A site built mostly from loops poses a mixed chemical problem: a binder has to cover scattered nonpolar side chains without leaving backbone amides and charged groups deprived of partners. The site considered here, made of loops and a short helical stretch, belonged to a flavin reductase from Actinomycetota, and the binder was an antibody Fv. None of the antibodies was made or assayed, and all structures and binding effects were computed.

Target sequence, possibly a single domain of the protein: MIEHGPVLPVWLCAGCAAPWPCATRRHELLQEYVASPIALALYMGSYYVSASQDMSWAPAGTLHRRFLGWLR

Starting design: VH: QVQLVQSGAEVKKPGASVKVSCKASGYISIWFLFNWMRQAPGQGLEWMGWINRYNLKTTYADKFQGRVTFTLDTSISTAYMELSRLRSDDTAVYYCARLDLDSDTAAFDYWGQGTLVTVSS VL: DVVMTQSPLSLPVTLGQPASISCRSSQSFLEEYGFDFLHWYLQKPGQSPQLLIYLVSNRASGVPDRFSGSGSGTDFTLKISRVEAEDVGVYYCMQEPGPLYTFGQGTKLEIK

Binder residues are labelled HC (heavy chain) or LC (light chain) and numbered sequentially along each chain. Each design was made from the working design, the best up to that point, and compared with it.

## Design 1: HC N52P

Proline replaced HC Asn52, a CDR-H2 residue that hydrogen-bonded to the backbone of target Ala14. The mutation was predicted to be severely damaging and was not kept. No reliable complex emerged, plausibly because proline cannot supply that hydrogen bond and also constrains the loop.

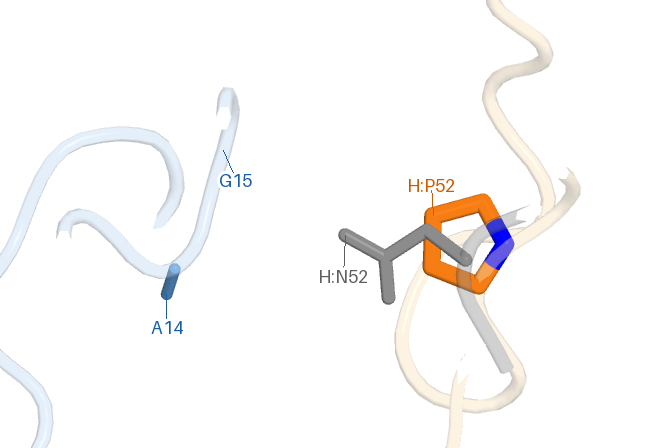
HC N52P near target Ala14 and Gly15, with the old side chain in gray, the new one in orange and target residues in blue. These views use one predicted model apiece and draw its polar contacts as dashes; a bond that most other predictions lack is treated as absent in the text.

## Design 2: HC K57N

HC Lys57 in CDR-H2, which formed a salt bridge with target Glu3, became asparagine. The change was predicted to be tolerated but no improvement, so lysine stayed. Asparagine only grazed target Gly15, suggesting that the lost salt bridge had contributed little.

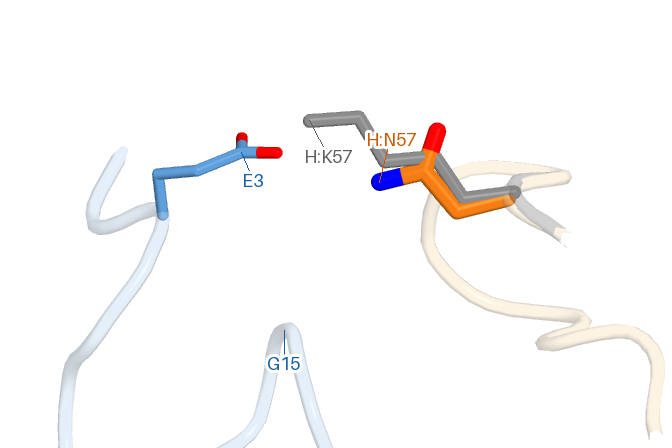
HC K57N with target Glu3 and Gly15.

## Design 3: LC P99Y

In CDR-L3, LC Pro99 made marginal contact with target Cys16 and was mutated to tyrosine. A far weaker binder was expected, and the working design stood. The variant could not be placed confidently on the target; the aromatic ring was probably too large for the available space.

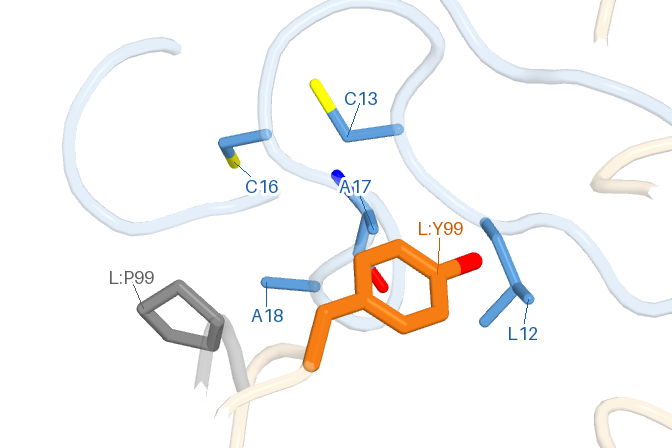
LC P99Y overlaid on the earlier design's pose, near target Cys16, Ala17 and Ala18.

## Design 4: HC L101V

Valine replaced HC Leu101 of CDR-H3, which nestled against target Val7, Leu12, Ala14 and Ala17. This was predicted to be highly damaging, and leucine was retained. No dependable binding mode was found. Valine, shorter and branched nearer the backbone, likely could not fill this nonpolar patch.

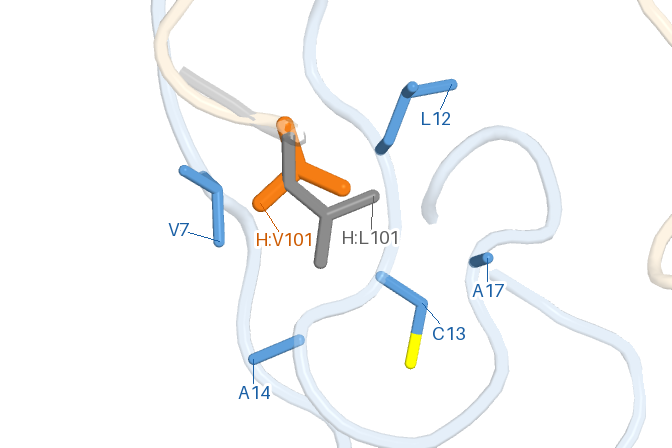
HC L101V overlaid on the earlier design's pose, among target Val7, Leu12, Ala14 and Ala17.

## Design 5: LC F35G

LC Phe35 in CDR-L1 lay against target Trp57, Ala58 and Pro59 and was changed to glycine. The mutation was predicted to be advantageous and entered the working design.

Glycine only brushed target Trp57, Ala58 and Thr62, but packing appeared elsewhere: HC Trp50 with target Ala17, HC Ala106 with target Val10, and LC Phe37 with target Trp57. Removing the ring, or freeing the backbone, may have let the Fv settle more closely.

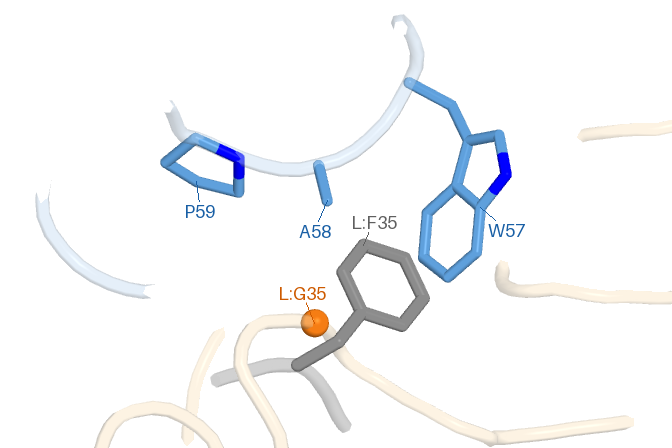
LC F35G beside target Trp57, Ala58 and Pro59.

## Design 6: LC N58K

Lysine was substituted for LC Asn58, a CDR-L2 residue with no consistent target contact. The variant was expected to be a stronger binder and became the working design. Lysine rested against target Trp57 and LC Phe37 gained target Met55, while HC Trp50 lost target Ala17. The benefit may reflect how well lysine's long methylene chain and positive charge suit an indole ring.

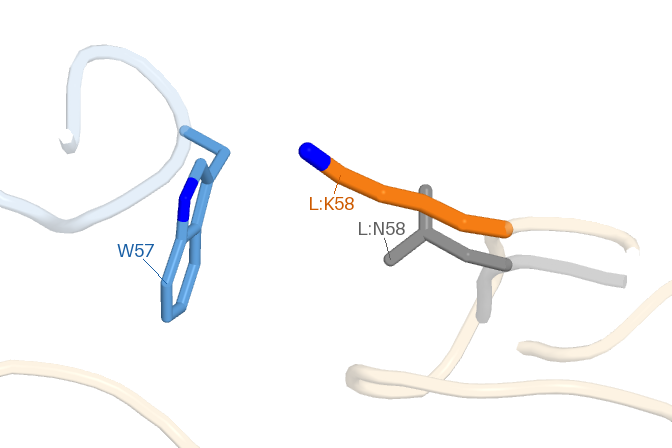
LC N58K beside target Trp57.

## Design 7: HC W31V

HC Trp31 of CDR-H1, which covered target Val7 and Ala14, was mutated to valine. This was predicted to be damaging and was not carried forward. Valine kept the contact with target Val7 but lost Ala14, presumably being too small to span both.

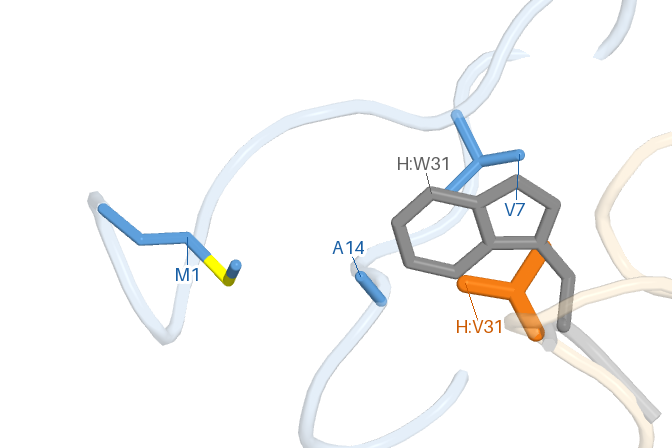
HC W31V with target Met1, Val7 and Ala14.

## Design 8: LC G34E

LC Gly34 in CDR-L1, whose backbone hydrogen-bonded to target Thr62, became glutamate. The design was expected to be a much weaker binder, and glycine remained. No credible complex was obtained. A backbone this close to the target may leave no room for a side chain, or may need a conformation that only glycine adopts easily.

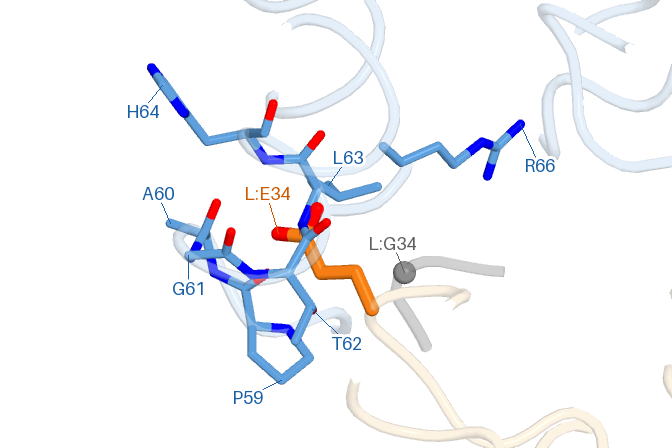
LC G34E overlaid on the earlier design's pose, near target Pro59, Thr62, Leu63 and Arg66.

## Design 9: HC W31M

HC Trp31, still against target Val7 and Ala14, was next changed to methionine. Predicted to be severely damaging, the mutation was dropped. Methionine retained only target Ala14, while HC Tyr54 lost that same residue and LC Phe37 lost target Met55. Like valine, methionine apparently could not stand in for the broad indole, and the losses elsewhere may explain its larger penalty.

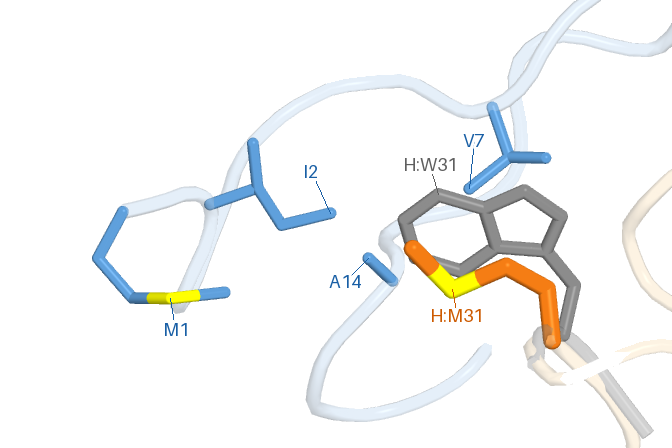
HC W31M with target Met1, Ile2, Val7 and Ala14.

## Design 10: HC L33N

Asparagine replaced HC Leu33 of CDR-H1, which lightly touched target Ala17. A far weaker binder was expected, leaving the working design unchanged. The variant had no well-defined placement. So faint a contact did not explain the result; leucine may instead have supported the surrounding binder loops.

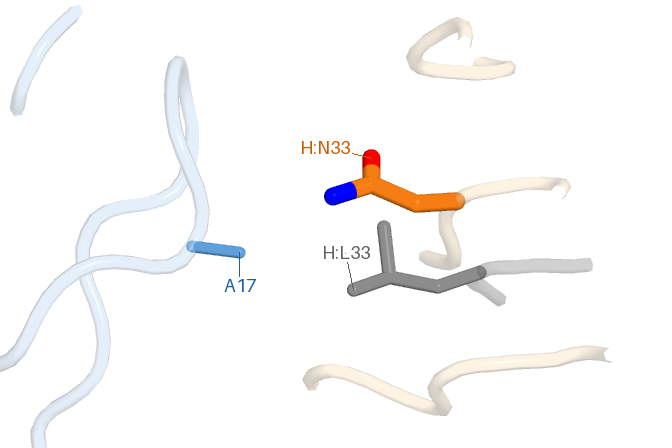
HC L33N near target Ala17.

## Design 11: LC F37Y

LC Phe37 in CDR-L1, by then seated among target Val10, Leu12, Met55 and Trp57, was mutated to tyrosine. The added hydroxyl was predicted to be damaging, and phenylalanine was kept.

Tyrosine hydrogen-bonded to target Arg66 and the backbone of target Val10. It still packed against target Leu12 and Trp57, though not Met55, and HC Trp50 regained target Ala17. The new bonds probably failed to repay the lost packing and the cost of stripping water from a hydroxyl.

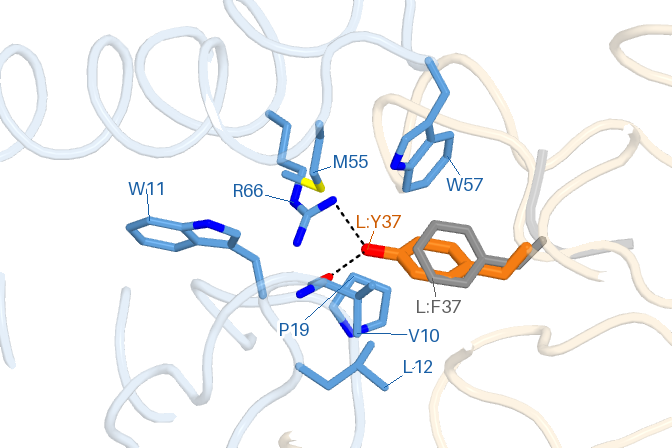
LC F37Y among target Val10, Leu12, Met55, Trp57 and Arg66.

## Design 12: HC S103A and LC Y33L

HC Ser103 in CDR-H3, which skimmed target Pro9 and Val10, became alanine. Leucine also replaced LC Tyr33 of CDR-L1, which lay against target Leu12 and Pro19 and hydrogen-bonded through its backbone to target Arg66. The pair was predicted to be highly damaging and was discarded. No reliable binding mode remained. Loss of the aromatic ring was a plausible cause, but neither mutation was examined alone.

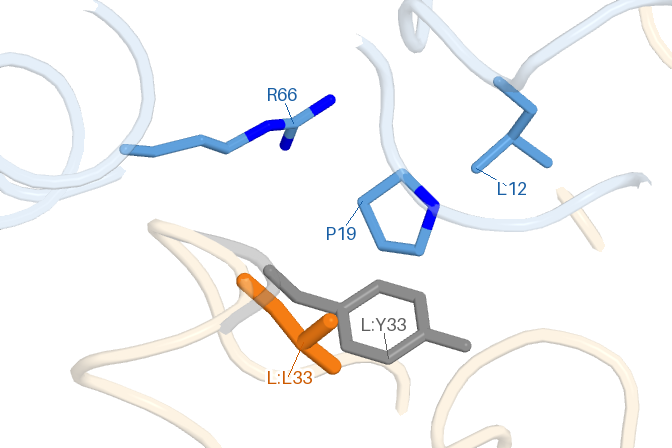
LC Y33L with target Leu12, Pro19 and Arg66.

## Design 13: LC Y33R

Here only LC Tyr33, in contact with target Leu12, Pro19 and Arg66, was changed, this time to arginine. The variant was expected to be a much weaker binder and was set aside. Its position on the target was uncertain. Arginine would bring positive charge near target Arg66 and, like leucine, lacks the aromatic ring that seemed to suit this patch.

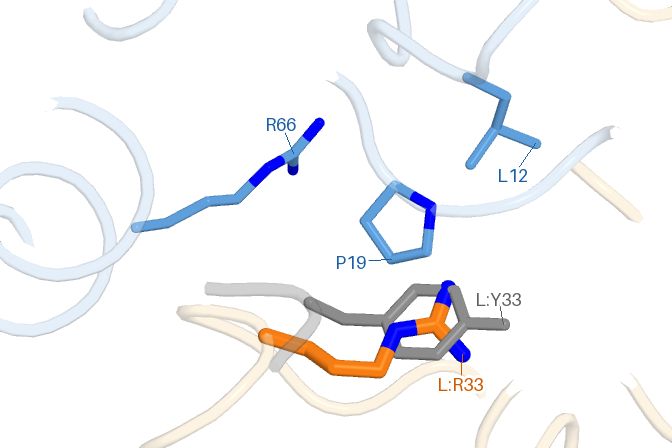
LC Y33R overlaid on the earlier design's pose, beside target Leu12, Pro19 and Arg66.

## Design 14: HC S103P and LC G34V

Proline replaced HC Ser103, at the edge of target Pro9 and Val10, and valine replaced LC Gly34, the hydrogen-bond partner of target Thr62. Together they were predicted to be severely damaging, and neither was kept. No trustworthy complex resulted. This agreed with the need for glycine suggested by LC G34E, although proline could also have distorted CDR-H3.

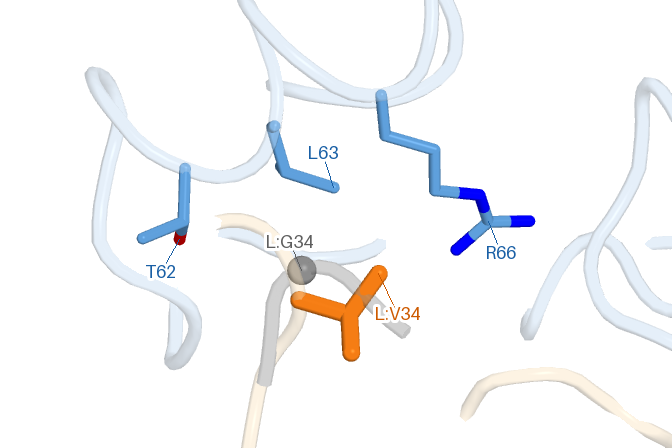
LC G34V overlaid on the earlier design's pose, near target Thr62, Leu63 and Arg66.

## Design 15: HC F32T and LC P99S

HC Phe32 of CDR-H1, which had no persistent target contact, became threonine, and LC Pro99, which grazed target Cys16, became serine. The combination was predicted to be advantageous, and both mutations joined the working design.

Serine hydrogen-bonded to the backbone of target Cys16 and packed against Ala17, whereas threonine formed no lasting contact. A small polar residue apparently fitted where tyrosine had not, but the gain could not be assigned to either mutation alone.

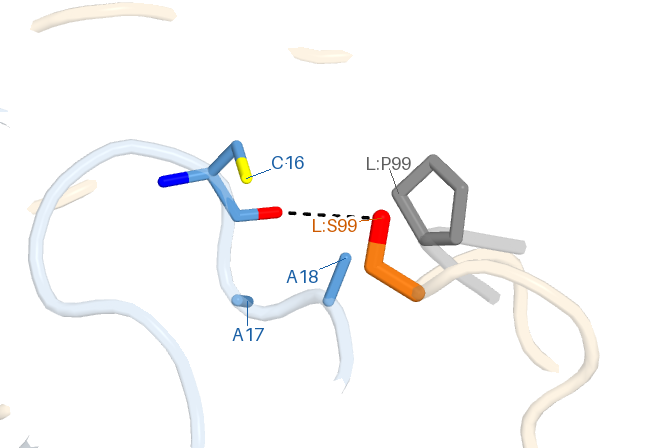
LC P99S beside target Cys16, Ala17 and Ala18.

## Design 16: HC N52Y and LC G35R

Tyrosine replaced HC Asn52, now hydrogen-bonded to the backbones of target Ala14 and Gly15. Arginine replaced LC Gly35, which lightly contacted target Trp57, Ala58, Pro59 and Thr62. A far weaker binder was expected, and the working design stood. The complex could not be modelled confidently. Either lost hydrogen bonding, as suspected for HC N52P, or renewed bulk at LC position 35 could have been responsible.

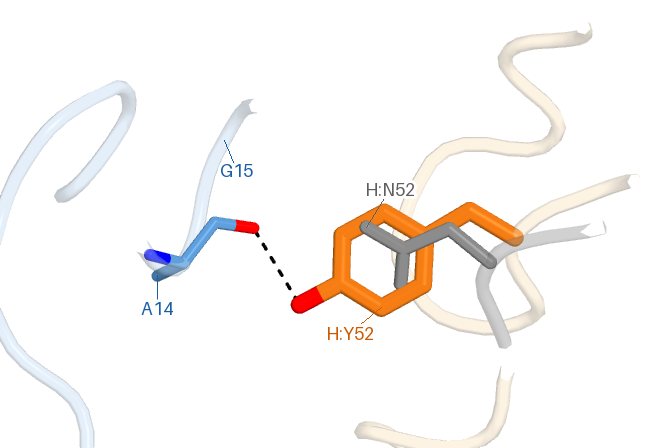
HC N52Y near target Ala14 and Gly15.

## Design 17: HC D102A

HC Asp102 in CDR-H3, in glancing contact with target Val7, Leu8 and Pro9, was mutated to alanine. The change was predicted to be tolerated, with no clear gain, and was not adopted. Alanine made the same slight contacts, and HC Tyr54 gained packing with target Glu3. The carboxylate appeared to matter little.

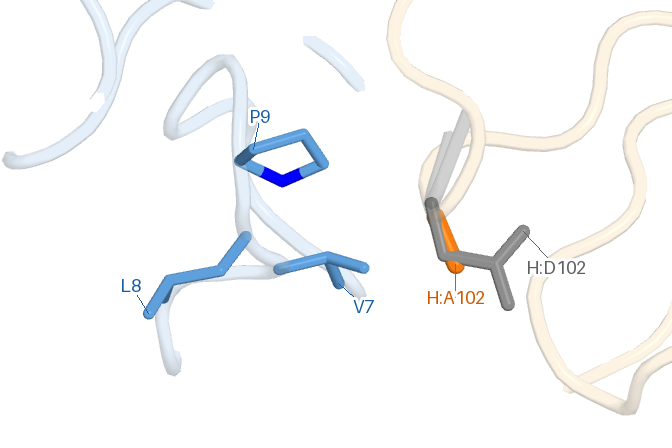
HC D102A with target Val7, Leu8 and Pro9.

## Final design and predicted preferences

Design 15 was the best overall, carrying HC F32T together with LC F35G, N58K and P99S. It was expected to be a much stronger binder than the starting design, although its interface was modelled with only moderate confidence.

Final sequence: VH: QVQLVQSGAEVKKPGASVKVSCKASGYISIWTLFNWMRQAPGQGLEWMGWINRYNLKTTYADKFQGRVTFTLDTSISTAYMELSRLRSDDTAVYYCARLDLDSDTAAFDYWGQGTLVTVSS VL: DVVMTQSPLSLPVTLGQPASISCRSSQSFLEEYGGDFLHWYLQKPGQSPQLLIYLVSKRASGVPDRFSGSGSGTDFTLKISRVEAEDVGVYYCMQEPGSLYTFGQGTKLEIK

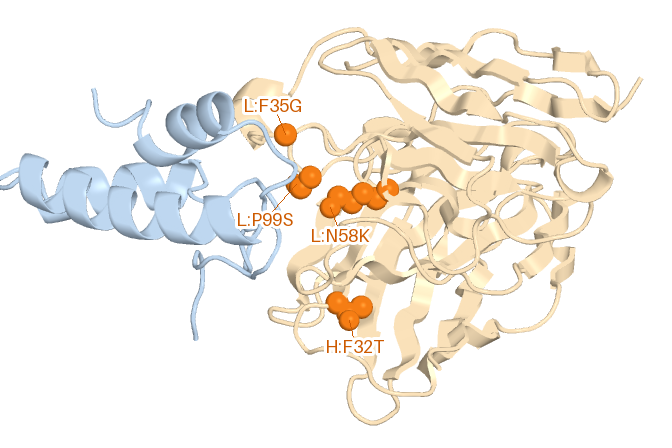
The whole final complex, with the target in pale blue, the binder in pale orange and side chains that differ from the start as orange spheres.

The predictions favored large, well-fitted hydrophobic side chains over the target's nonpolar loops. HC Trp31 spanned target Val7 and Ala14, and HC Leu101 met those residues along with Leu12 and Ala17. LC Tyr33 covered target Leu12 and Pro19, while LC Phe37 bridged target Val10, Leu12, Met55 and Trp57. A long cationic side chain, LC Lys58, was favored beside target Trp57.

Exposed target backbone was met by compact polar residues: HC Asn52 at Ala14 and Gly15, HC Asn55 (never varied) at Gly15, and LC Ser99 (introduced only with HC F32T) at Cys16. Near target Thr62, the predictions favored glycine at LC positions 34 and 35, while the charges of HC Lys57 and HC Asp102 each appeared dispensable. They argued against shrinking the hydrophobic anchors, replacing HC Asn52, adding polarity at HC Leu33 or LC Phe37, putting a positive charge at LC Tyr33, and placing bulky residues at LC positions 34, 35 or 99.